Scientist: Which surface of the target does the binder cover?

Colleague: The target is a TfoX N-terminal domain-containing protein from Actinomycetota. The binder, a nanobody, covers a patch of strands and loops rich in methionines and aromatic rings, with charged residues nearby. The structures and outcomes here are computed by a model, plausible but never measured.

Scientist: The target sequence is: MDDPKAHYDEIADELVAENPEVQLGQMMGMPCIKAGGKMIAGIWEEEMVFKLPDEAVREQALALAGAHLFAPGKRGRAFKEWVQVPAAHMSEWPRFADEAVRLRSI

The starting nanobody is: QVQLVEYGGGSVQAGGYLRLSCVASGSTDGILLRGWYRQAPGKERELVASISRSGYAYYADSVKGRFTISRDNAKNTVYLQMNSLKPEDTAVYYCAALNYLEDFYTYWGQGTQVTVSS

Predicted starting complex, target first:
């Protein structure tokens, strides 16, 4: 399946099934994944965004072609711990979703 | 850091219309999404409509085709045009803004009452 939203939904469902602290939600219509009431991942314009506070993990995500710090819209400023990962790398999304859950306590 | 003030609430008969506005002030350059929630007595607050900084709009199924969200960036204002109002639209309407630069924090207005009588 190469529909980005469908892949996101599969990842989100698996995270909830495996992690009791994880909940799904929407933030003003933006689908998101929360842990302990805080957003840790979501999908924006068919690309996943992940909160990756650990520098080494963040640099691994940023090394993917087209990945960048989340800076939405025209002249949006980058948000320094959040990485937006293109759908071209959706095979990597599950790994970074797992990292975002693991890193939420840091 | 962001203050939101709602205007335009009131009472109308079913089939009528109202236009809500929400003026934002303060540090708004991190706002990703702006929108409207509503809460009827005894019910949970629910999303009605939202609009992105690029102008992409989302609507709850219960309001599609009747409500229109829009924005005026020069006035830092978001509007909700509510047509064909029904008694079930009766609620306190809250303006909201999502700030991605503050770890996706949501700001809320104080709310404005909308009452639709049959």
């Amino acid at each position: 399946m190469d529909d980005p939203k469908a892949h996101y939904d599969e990842i989100a469902d698996e995270l909830v099934a495996e992690n009791p602290e994880v909940q799904l939600g929407q933030m003003m219509g933006m689908p998101c994944i929360k842990a302990g009431g805080k957003m840790i991942a979501g999908i924006w314009e068919e690309e996943m965004v992940f909160k990756l506070p650990d520098e080494a993990v963040r640099e691994q995500a940023l090394a993917l072609a087209g990945a960048h710090l989340f800076a939405p819209g025209k002249r949006g400023r980058a948000f320094k711990e959040w990485v937006q990962v293109p759908a071209a790398h959706m095979s990597e999304w599950p790994r970074f979703a797992d990292e975002a859950v693991r890193l939420r306590s840091i | 850091q962001v203050q939101l003030v709602e205007y335009g609430g009131g009472s109308v008969q079913a089939g009528g219309y109202l236009r809500l506005s929400c003026v934002a002030s303060g540090s708004t350059d991190g706002i990703l999404l702006r929108g409207w929630y509503r809460q009827a007595p005894g019910k949970e607050r629910e999303l009605v409509a939202s609009i992105s900084r690029s102008g992409y709009a989302y609507y709850a199924d219960s309001v599609k085709g009747r409500f229109t969200i829009s924005r005026d960036n020069a006035k830092n204002t978001v509007y909700l045009q509510m047509n064909s109002l029904k008694p079930e639209d009766t609620a306190v309407y809250y303006c909201a803004a999502l700030n991605y630069l503050e770890d996706f924090y949501t700001y809320w207005g104080q709310g404005t009452q909308v009452t639709v009588s049959s």

I number each chain sequentially, without an antibody scheme, and every swap is in the binder.

In CDR1, D29 grazes target R77. In CDR3, D103 forms a salt bridge with target K51, rests on F79 and hydrogen-bonds to W82. Does binding get worse or better with D29W/D103F?

Colleague: Much worse, most likely. The model cannot place this mutant reliably. Both swaps replace an acid near a basic target residue with a bulky ring, so lost charge pairing or crowding could be responsible.

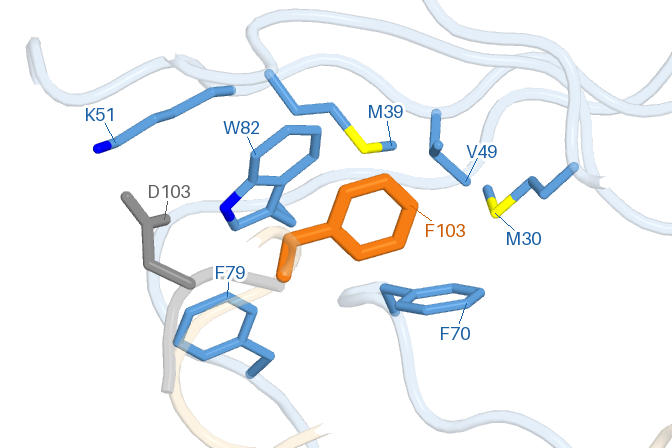
Binder swap D103F, laid onto the earlier pose near target K51, F79 and W82, with the old side chain gray, the new one orange and target residues blue. Here and below, any dashes link polar atoms that lie close in one sampled model; some don't hold up in repeat predictions, and the text doesn't count them.

Scientist: R34 in CDR1 and A97 in CDR3 only brush target M28. Does R34M/A97Y bind more tightly than the starting design?

Colleague: Yes, far more tightly by prediction, and it becomes the working design. The new residues still only brush M28, so their own contacts don't explain it. Elsewhere, binder D29, S52 and R53 gain contacts with target R75, E45 and K74 respectively, while binder D103 loses its bonds to K51 and W82. The loops may settle differently.

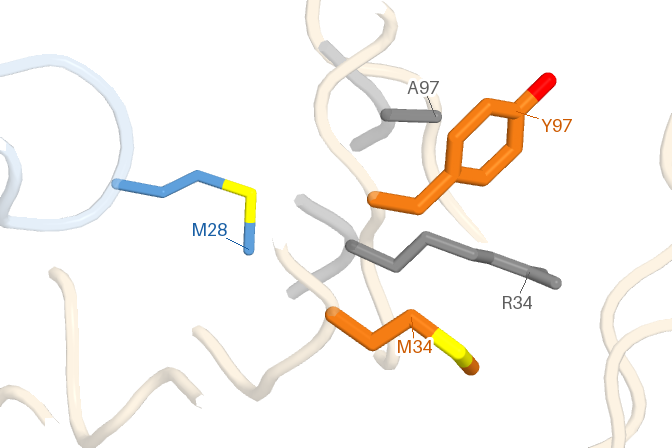
Binder swaps R34M/A97Y beside target M28.

Scientist: L33 in CDR1 lies against target M28 and W44, and L98 in CDR3 against M27 and M28. Does L33V/L98E bring about stronger binding?

Colleague: No, predicted binding weakens sharply, and no dependable pose emerges. Valine shortens one hydrophobic contact and glutamate brings a charge against methionines; either could hurt.

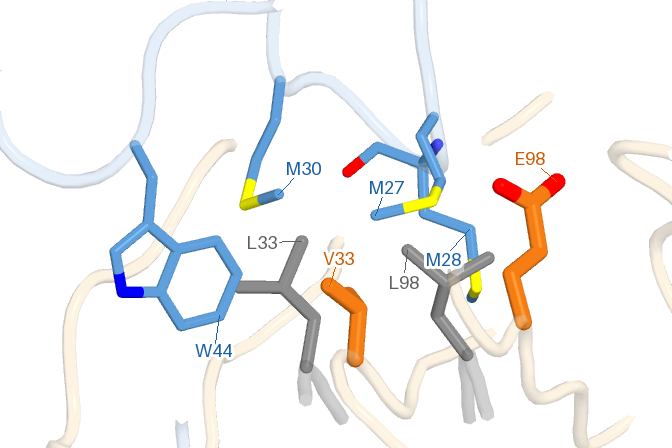
Binder swaps L33V/L98E with target M27, M28, M30 and W44.

Scientist: R53 in CDR2 rests on target K74. Tell me whether R53Y affects binding.

Colleague: It seems to: predicted binding improves, and the working design takes this swap. Tyrosine still lies on K74, while binder D29 gains contact with R77 and binder N76 hydrogen-bonds to K74. A neutral ring can cover the lysine's carbon chain, probably without the repulsion an arginine meets on this basic loop.

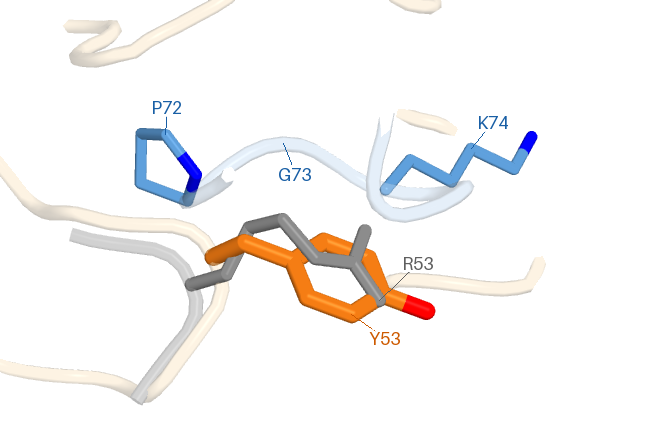
Binder swap R53Y beside target P72, G73 and K74.

Scientist: L33 touches target M28 and W44, while F104 in CDR3 nestles among target M27, M39, F70, F79 and W82. Predict the direction in which L33D/F104Y shifts affinity.

Colleague: Downward; affinity likely drops a long way, and the binder's placement becomes uncertain. Both swaps add polar groups to greasy surroundings, where shedding water is costly. I can't divide the blame.

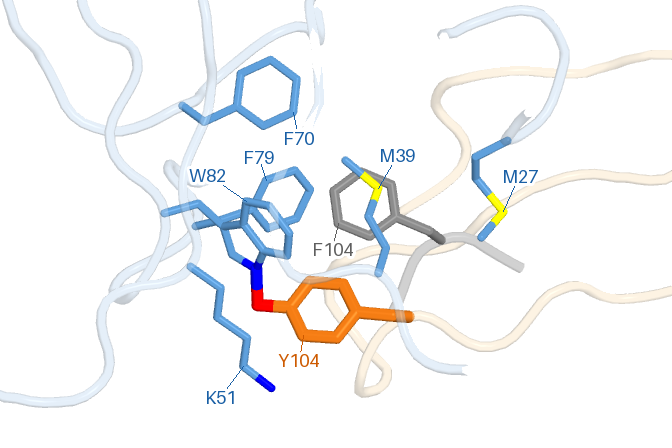
Binder swap F104Y among target M27, M39, K51, F70, F79 and W82.

Scientist: S52 in CDR2 touches target W44 and hydrogen-bonds to E45. Is S52T a gain or a loss, in your view?

Colleague: Seemingly a loss, as modelled. Threonine keeps both contacts and presses against E45, but binder D29 loses its salt bridge to R75 and its contact with R77, and binder N76 lets go of K74. The extra methyl may nudge the binder away from that loop.

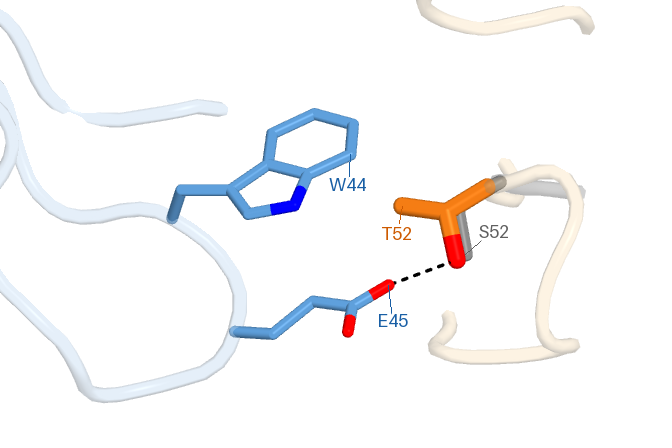
Binder swap S52T beside target W44 and E45.

Scientist: Y56 in CDR2 leans on target E45, and L101 in CDR3 on target R77 and F79. Is binding worse or better with Y56D/L101D?

Colleague: Far worse, most likely. Binder D56 puts a negative charge close to E45, and D101 makes no lasting contact. Repulsion and lost hydrophobic packing plausibly both contribute, even though binder Y100 gains a hydrogen bond to target W82.

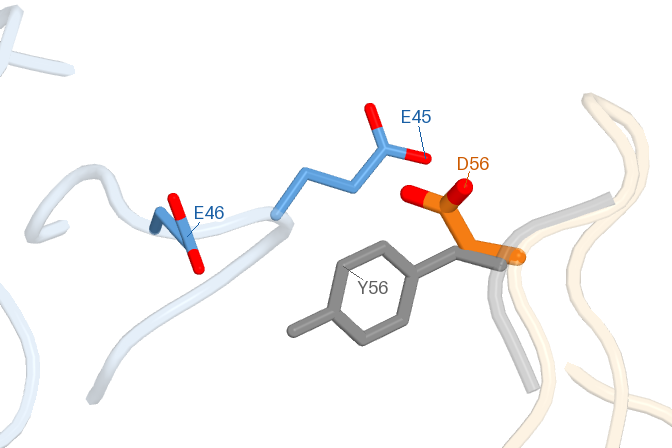
Binder swap Y56D near target E45 and E46.

Scientist: L32 in CDR1 sits against target W44, F70 and P72, and Y97 skims target M28. Does L32M/Y97A bind more tightly than the working design?

Colleague: Yes, it is predicted to. The working design now carries R34M, R53Y and L32M, with position 97 back to alanine. Both new residues keep the old partners. Binder D103 gains a salt bridge to target K38, and a hydrogen bond to K74 now comes from binder N73 in place of N76. Flexible methionine may fit the rings better, though neither swap is isolated. The tyrosine at 97 appears dispensable.

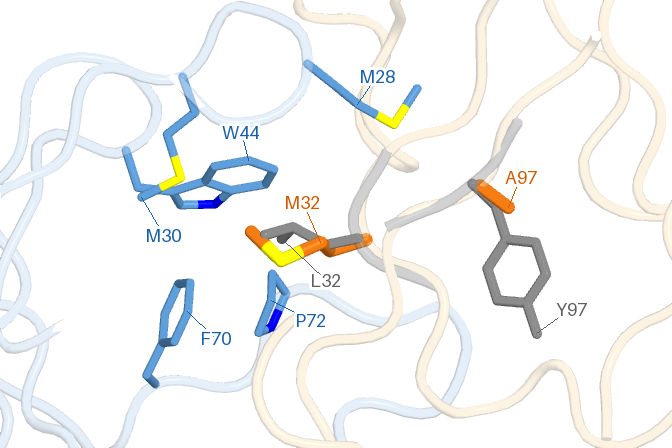
Binder swaps L32M/Y97A with target M28, W44, F70 and P72.

Scientist: Y56 now touches target E45 and E46, and F104 still sits in its hydrophobic pocket. Does Y56F/F104S strengthen binding?

Colleague: No, binding is expected to weaken. Binder F56 keeps both neighbors, but S104 has no stable partner, and binder Y100 slips off target P72 and G73. Emptying the pocket is the likelier cause, since serine is too small and polar to replace the ring.

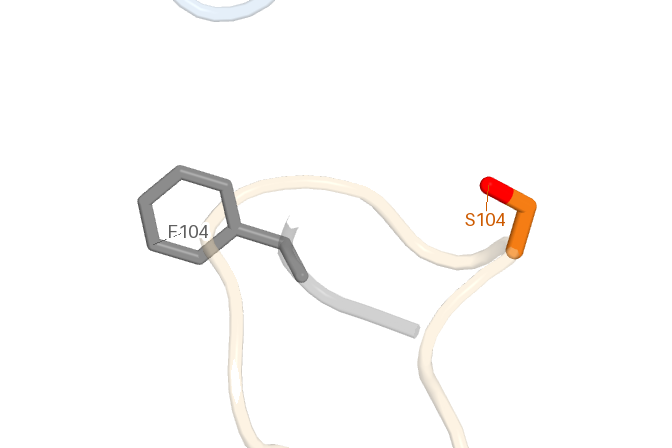
Binder swap F104S, with the old binder laid onto the new pose and no target residue close enough to draw.

Scientist: I31 in CDR1 lightly touches target P72, G73 and K74. Does I31V affect binding?

Colleague: It doesn't appear to in the predictions, so I31 stays. Valine still grazes G73 and K74. The carbon it lacks probably adds little at this edge of the interface.

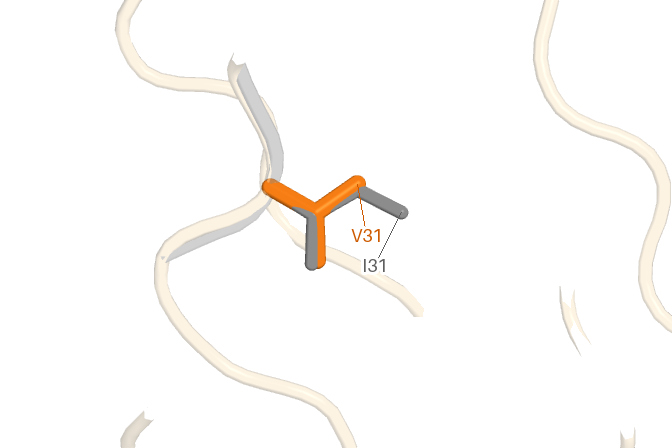
Binder swap I31V, with no target residue close enough to draw.

Scientist: G35 in CDR1 makes only glancing contact with target M28, and L101 lies on target R77 and F79. Which way does G35Q/L101A shift affinity?

Colleague: Downward; affinity likely falls steeply, and the model finds no convincing arrangement. Glutamine may not fit where glycine sits beside M28, and alanine gives up most of leucine's packing surface.

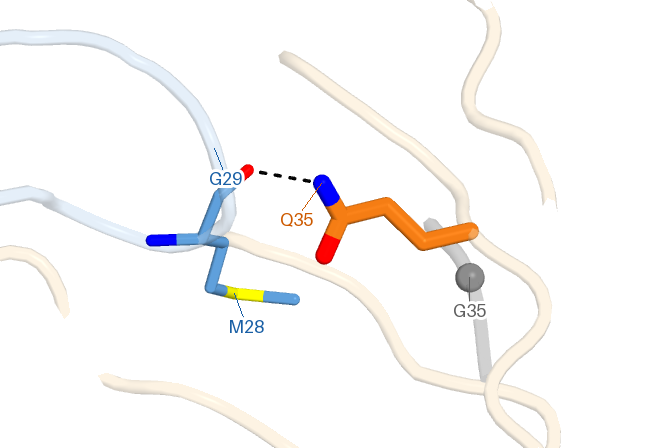
Binder swap G35Q near target M28 and G29.

Scientist: In CDR2, Y56 rests on target E45 and E46, and Y58 on target G29 and M30. Is Y56L/Y58F a gain or a loss?

Colleague: Seemingly neither; a computed wash, and the working design stands. Binder L56 hardly reaches E45, F58 keeps only G29, and S52 loses its hydrogen bond to E45. Binder Y100 gains target F70 and A71, which may compensate, or these tyrosines may simply matter little.

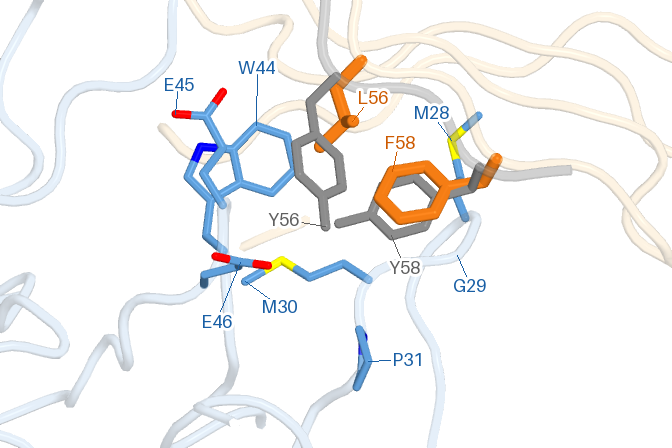
Binder swaps Y56L/Y58F with target G29, M30, E45 and E46.

Scientist: I31 skims target P72, G73 and K74, and L101 contacts target R77 and F79. Does binding get worse or better with I31R/L101I?

Colleague: Much worse, most likely. Binder R31 presses on P72 and G73, while I101 only grazes its partners. Binder M32 also loses W44, F70 and P72. Arginine beside a basic loop might displace CDR1, but this pair alone can't establish that.

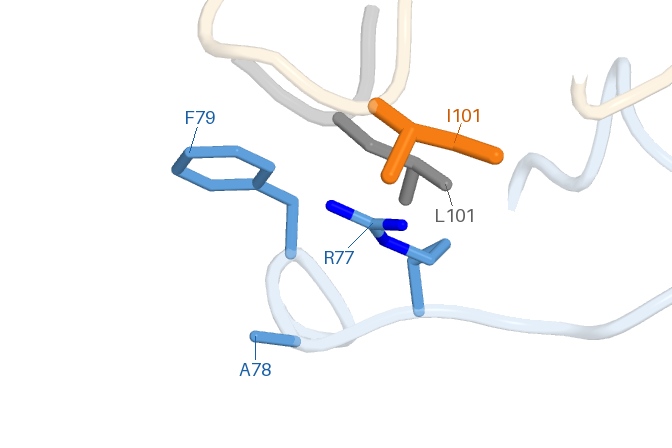
Binder swap L101I beside target R77, A78 and F79.

Scientist: Take L101I by itself, at that same contact with target R77 and F79. Does it bind more tightly than the working design?

Colleague: No, predicted binding is essentially unchanged, so L101 stays. Isoleucine holds R77 without packing against F79, and a similar hydrophobic side chain seems sufficient. That points to I31R, alone or in combination, as the cause of the previous loss.

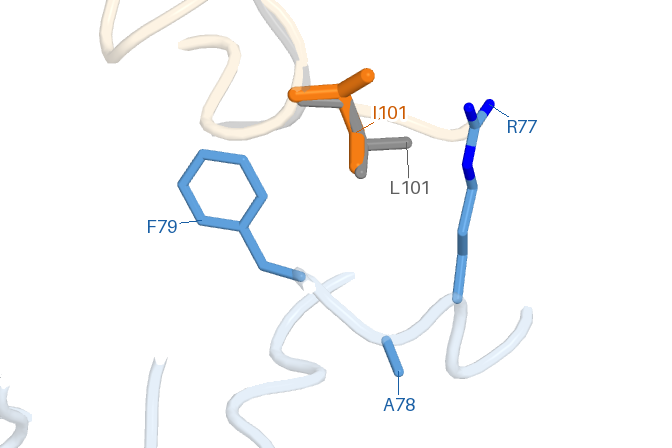
Binder swap L101I on its own, with target R77, A78 and F79.

Scientist: L33 contacts target M28 and W44. S50 in CDR2 touches M28 and hydrogen-bonds to its backbone. Does L33I/S50D bring about stronger binding?

Colleague: No, modelled binding weakens. Binder I33 keeps both partners, but D50 bonds to the backbone of target G29 instead. Binder L47 loses M28, and Y58 loses G29 and M30. I suspect the larger, charged aspartate disturbs the fit around M28, though isoleucine may contribute.

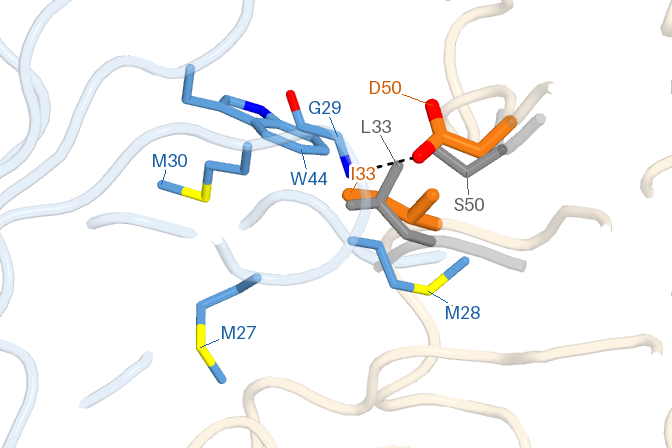
Binder swaps L33I/S50D with target M28, G29, M30 and W44.

Scientist: In CDR3, A96 touches target M28, and D103 pairs with target K38. Tell me whether A96V/D103Q affects binding.

Colleague: It doesn't appear to in the model, and neither swap is kept. Binder V96 still touches M28, while Q103 has no persistent contact. The salt bridge may be worth little, as is common for exposed ones, unless valine offsets its loss.

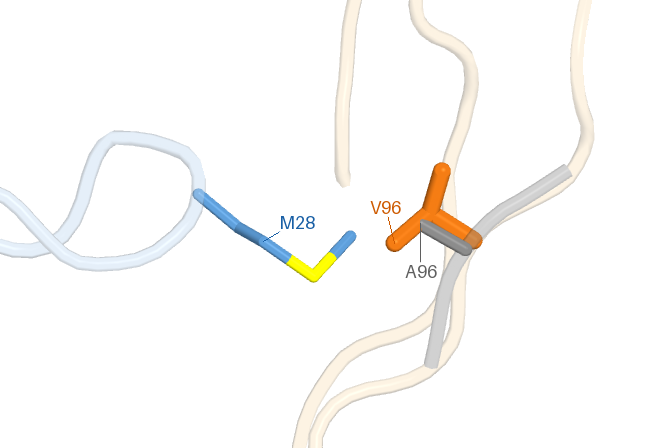
Binder swap A96V beside target M28.

Scientist: S50 holds the backbone of target M28. Y100 in CDR3 lies on target P72, G73 and F79 and hydrogen-bonds to the R77 backbone. Predict how S50Y/Y100L shifts affinity.

Colleague: Downward; affinity likely drops a great deal. Binder Y50 touches M28 and L100 touches F70, P72 and F79, but both hydrogen bonds to the backbone are gone. Binder D29 also loses R75, and L47 loses M28. Packing alone apparently can't replace those bonds, and Y50 may crowd its neighbors.

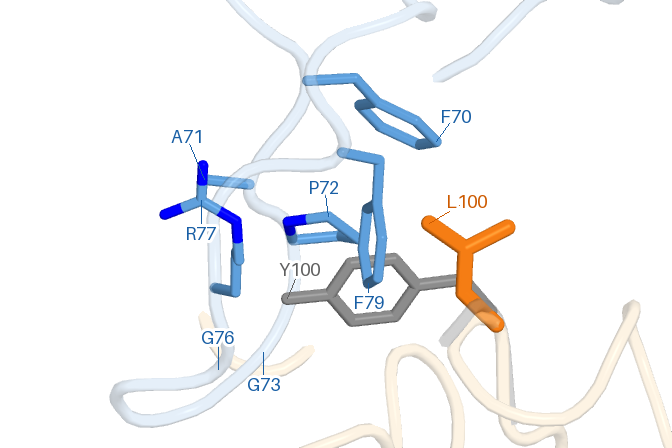
Binder swap Y100L with target F70, P72, G73, R77 and F79.

Scientist: With S50 bonded to target M28 and F104 among target M27, M39, F70, F79 and W82, is S50F/F104R a gain or a loss?

Colleague: Seemingly a large loss, as computed. Binder F50 touches M28 and G29 without the hydrogen bond, and binder L47 and Y58 lose their contacts there. R104 finds no regular partner, presumably because its charge suits the pocket poorly. Either swap could account for it.

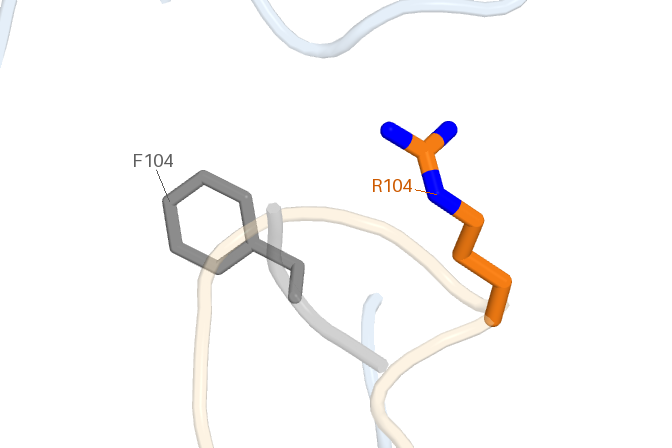
Binder swap F104R, with the old binder laid onto the new pose and no target residue near enough to show.

Scientist: Y100 spans target P72, G73 and F79 and bonds to the R77 backbone. Is binding worse or better with Y100D?

Colleague: Worse, most likely. Aspartate only brushes F79, binder L101 leaves R77, and binder D103 loses K38. Although the target loop is basic, this position seems to need tyrosine's reach and broad ring more than an opposite charge.

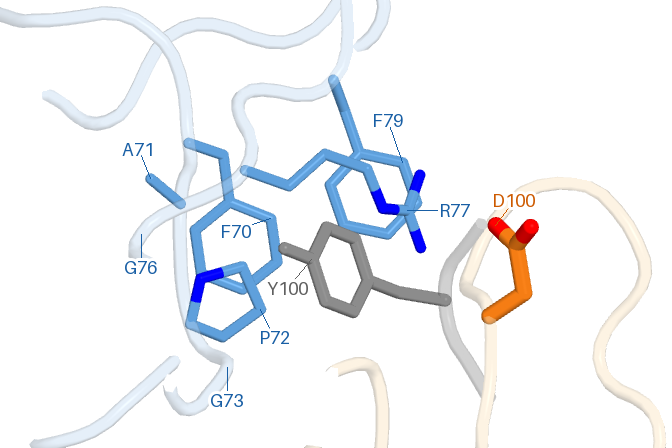
Binder swap Y100D with target P72, G73, R77 and F79.

Scientist: Which design comes out best overall?

Colleague: The one carrying L32M/R34M/R53Y. It is predicted to bind far better than the start, with a confidently modelled interface.

Its sequence is: QVQLVEYGGGSVQAGGYLRLSCVASGSTDGIMLMGWYRQAPGKERELVASISYSGYAYYADSVKGRFTISRDNAKNTVYLQMNSLKPEDTAVYYCAALNYLEDFYTYWGQGTQVTVSS

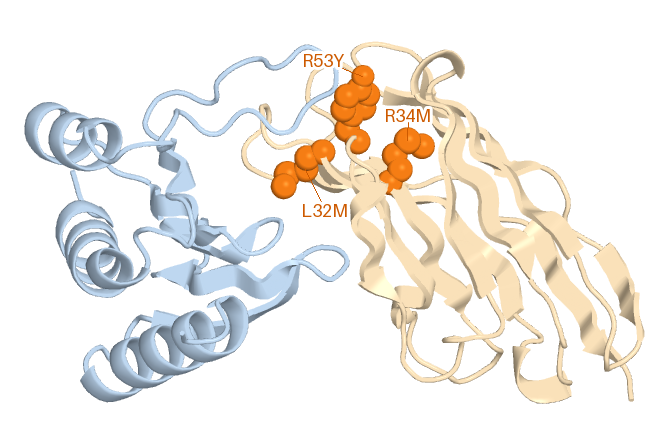
The final complex, target pale blue and binder pale orange, with side chains that differ from the start as orange spheres.

Scientist: So what does this target want from a binder?

Colleague: The predictions favor a hydrophobic center. Binder L33, Y37, L47, A96 and L98 surround target M28, with a small S50 bonding to its backbone. Binder M32 covers target W44, F70 and P72, and F104 fills the neighboring aromatic pocket. Binder M34 belongs to the favored design too, though it hardly touches the target. Most of this evidence comes from paired swaps, so individual roles are inferred.

Single swaps support tyrosine at binder 53 and 100 along the target's basic loop, serine over threonine at 52, and either leucine or isoleucine at 101. Binder D29 supplies a complementary charge for target R75 and R77. Positions 56, 58, 96 and 103 appear to tolerate moderate changes, and 31 accepts valine.

The predictions disfavor charged or polar replacements at binder 33, 98 and 104, added bulk at 35 and 50, an acid at 56 facing target E45, and arginine at 31 or 53 beside the basic loop.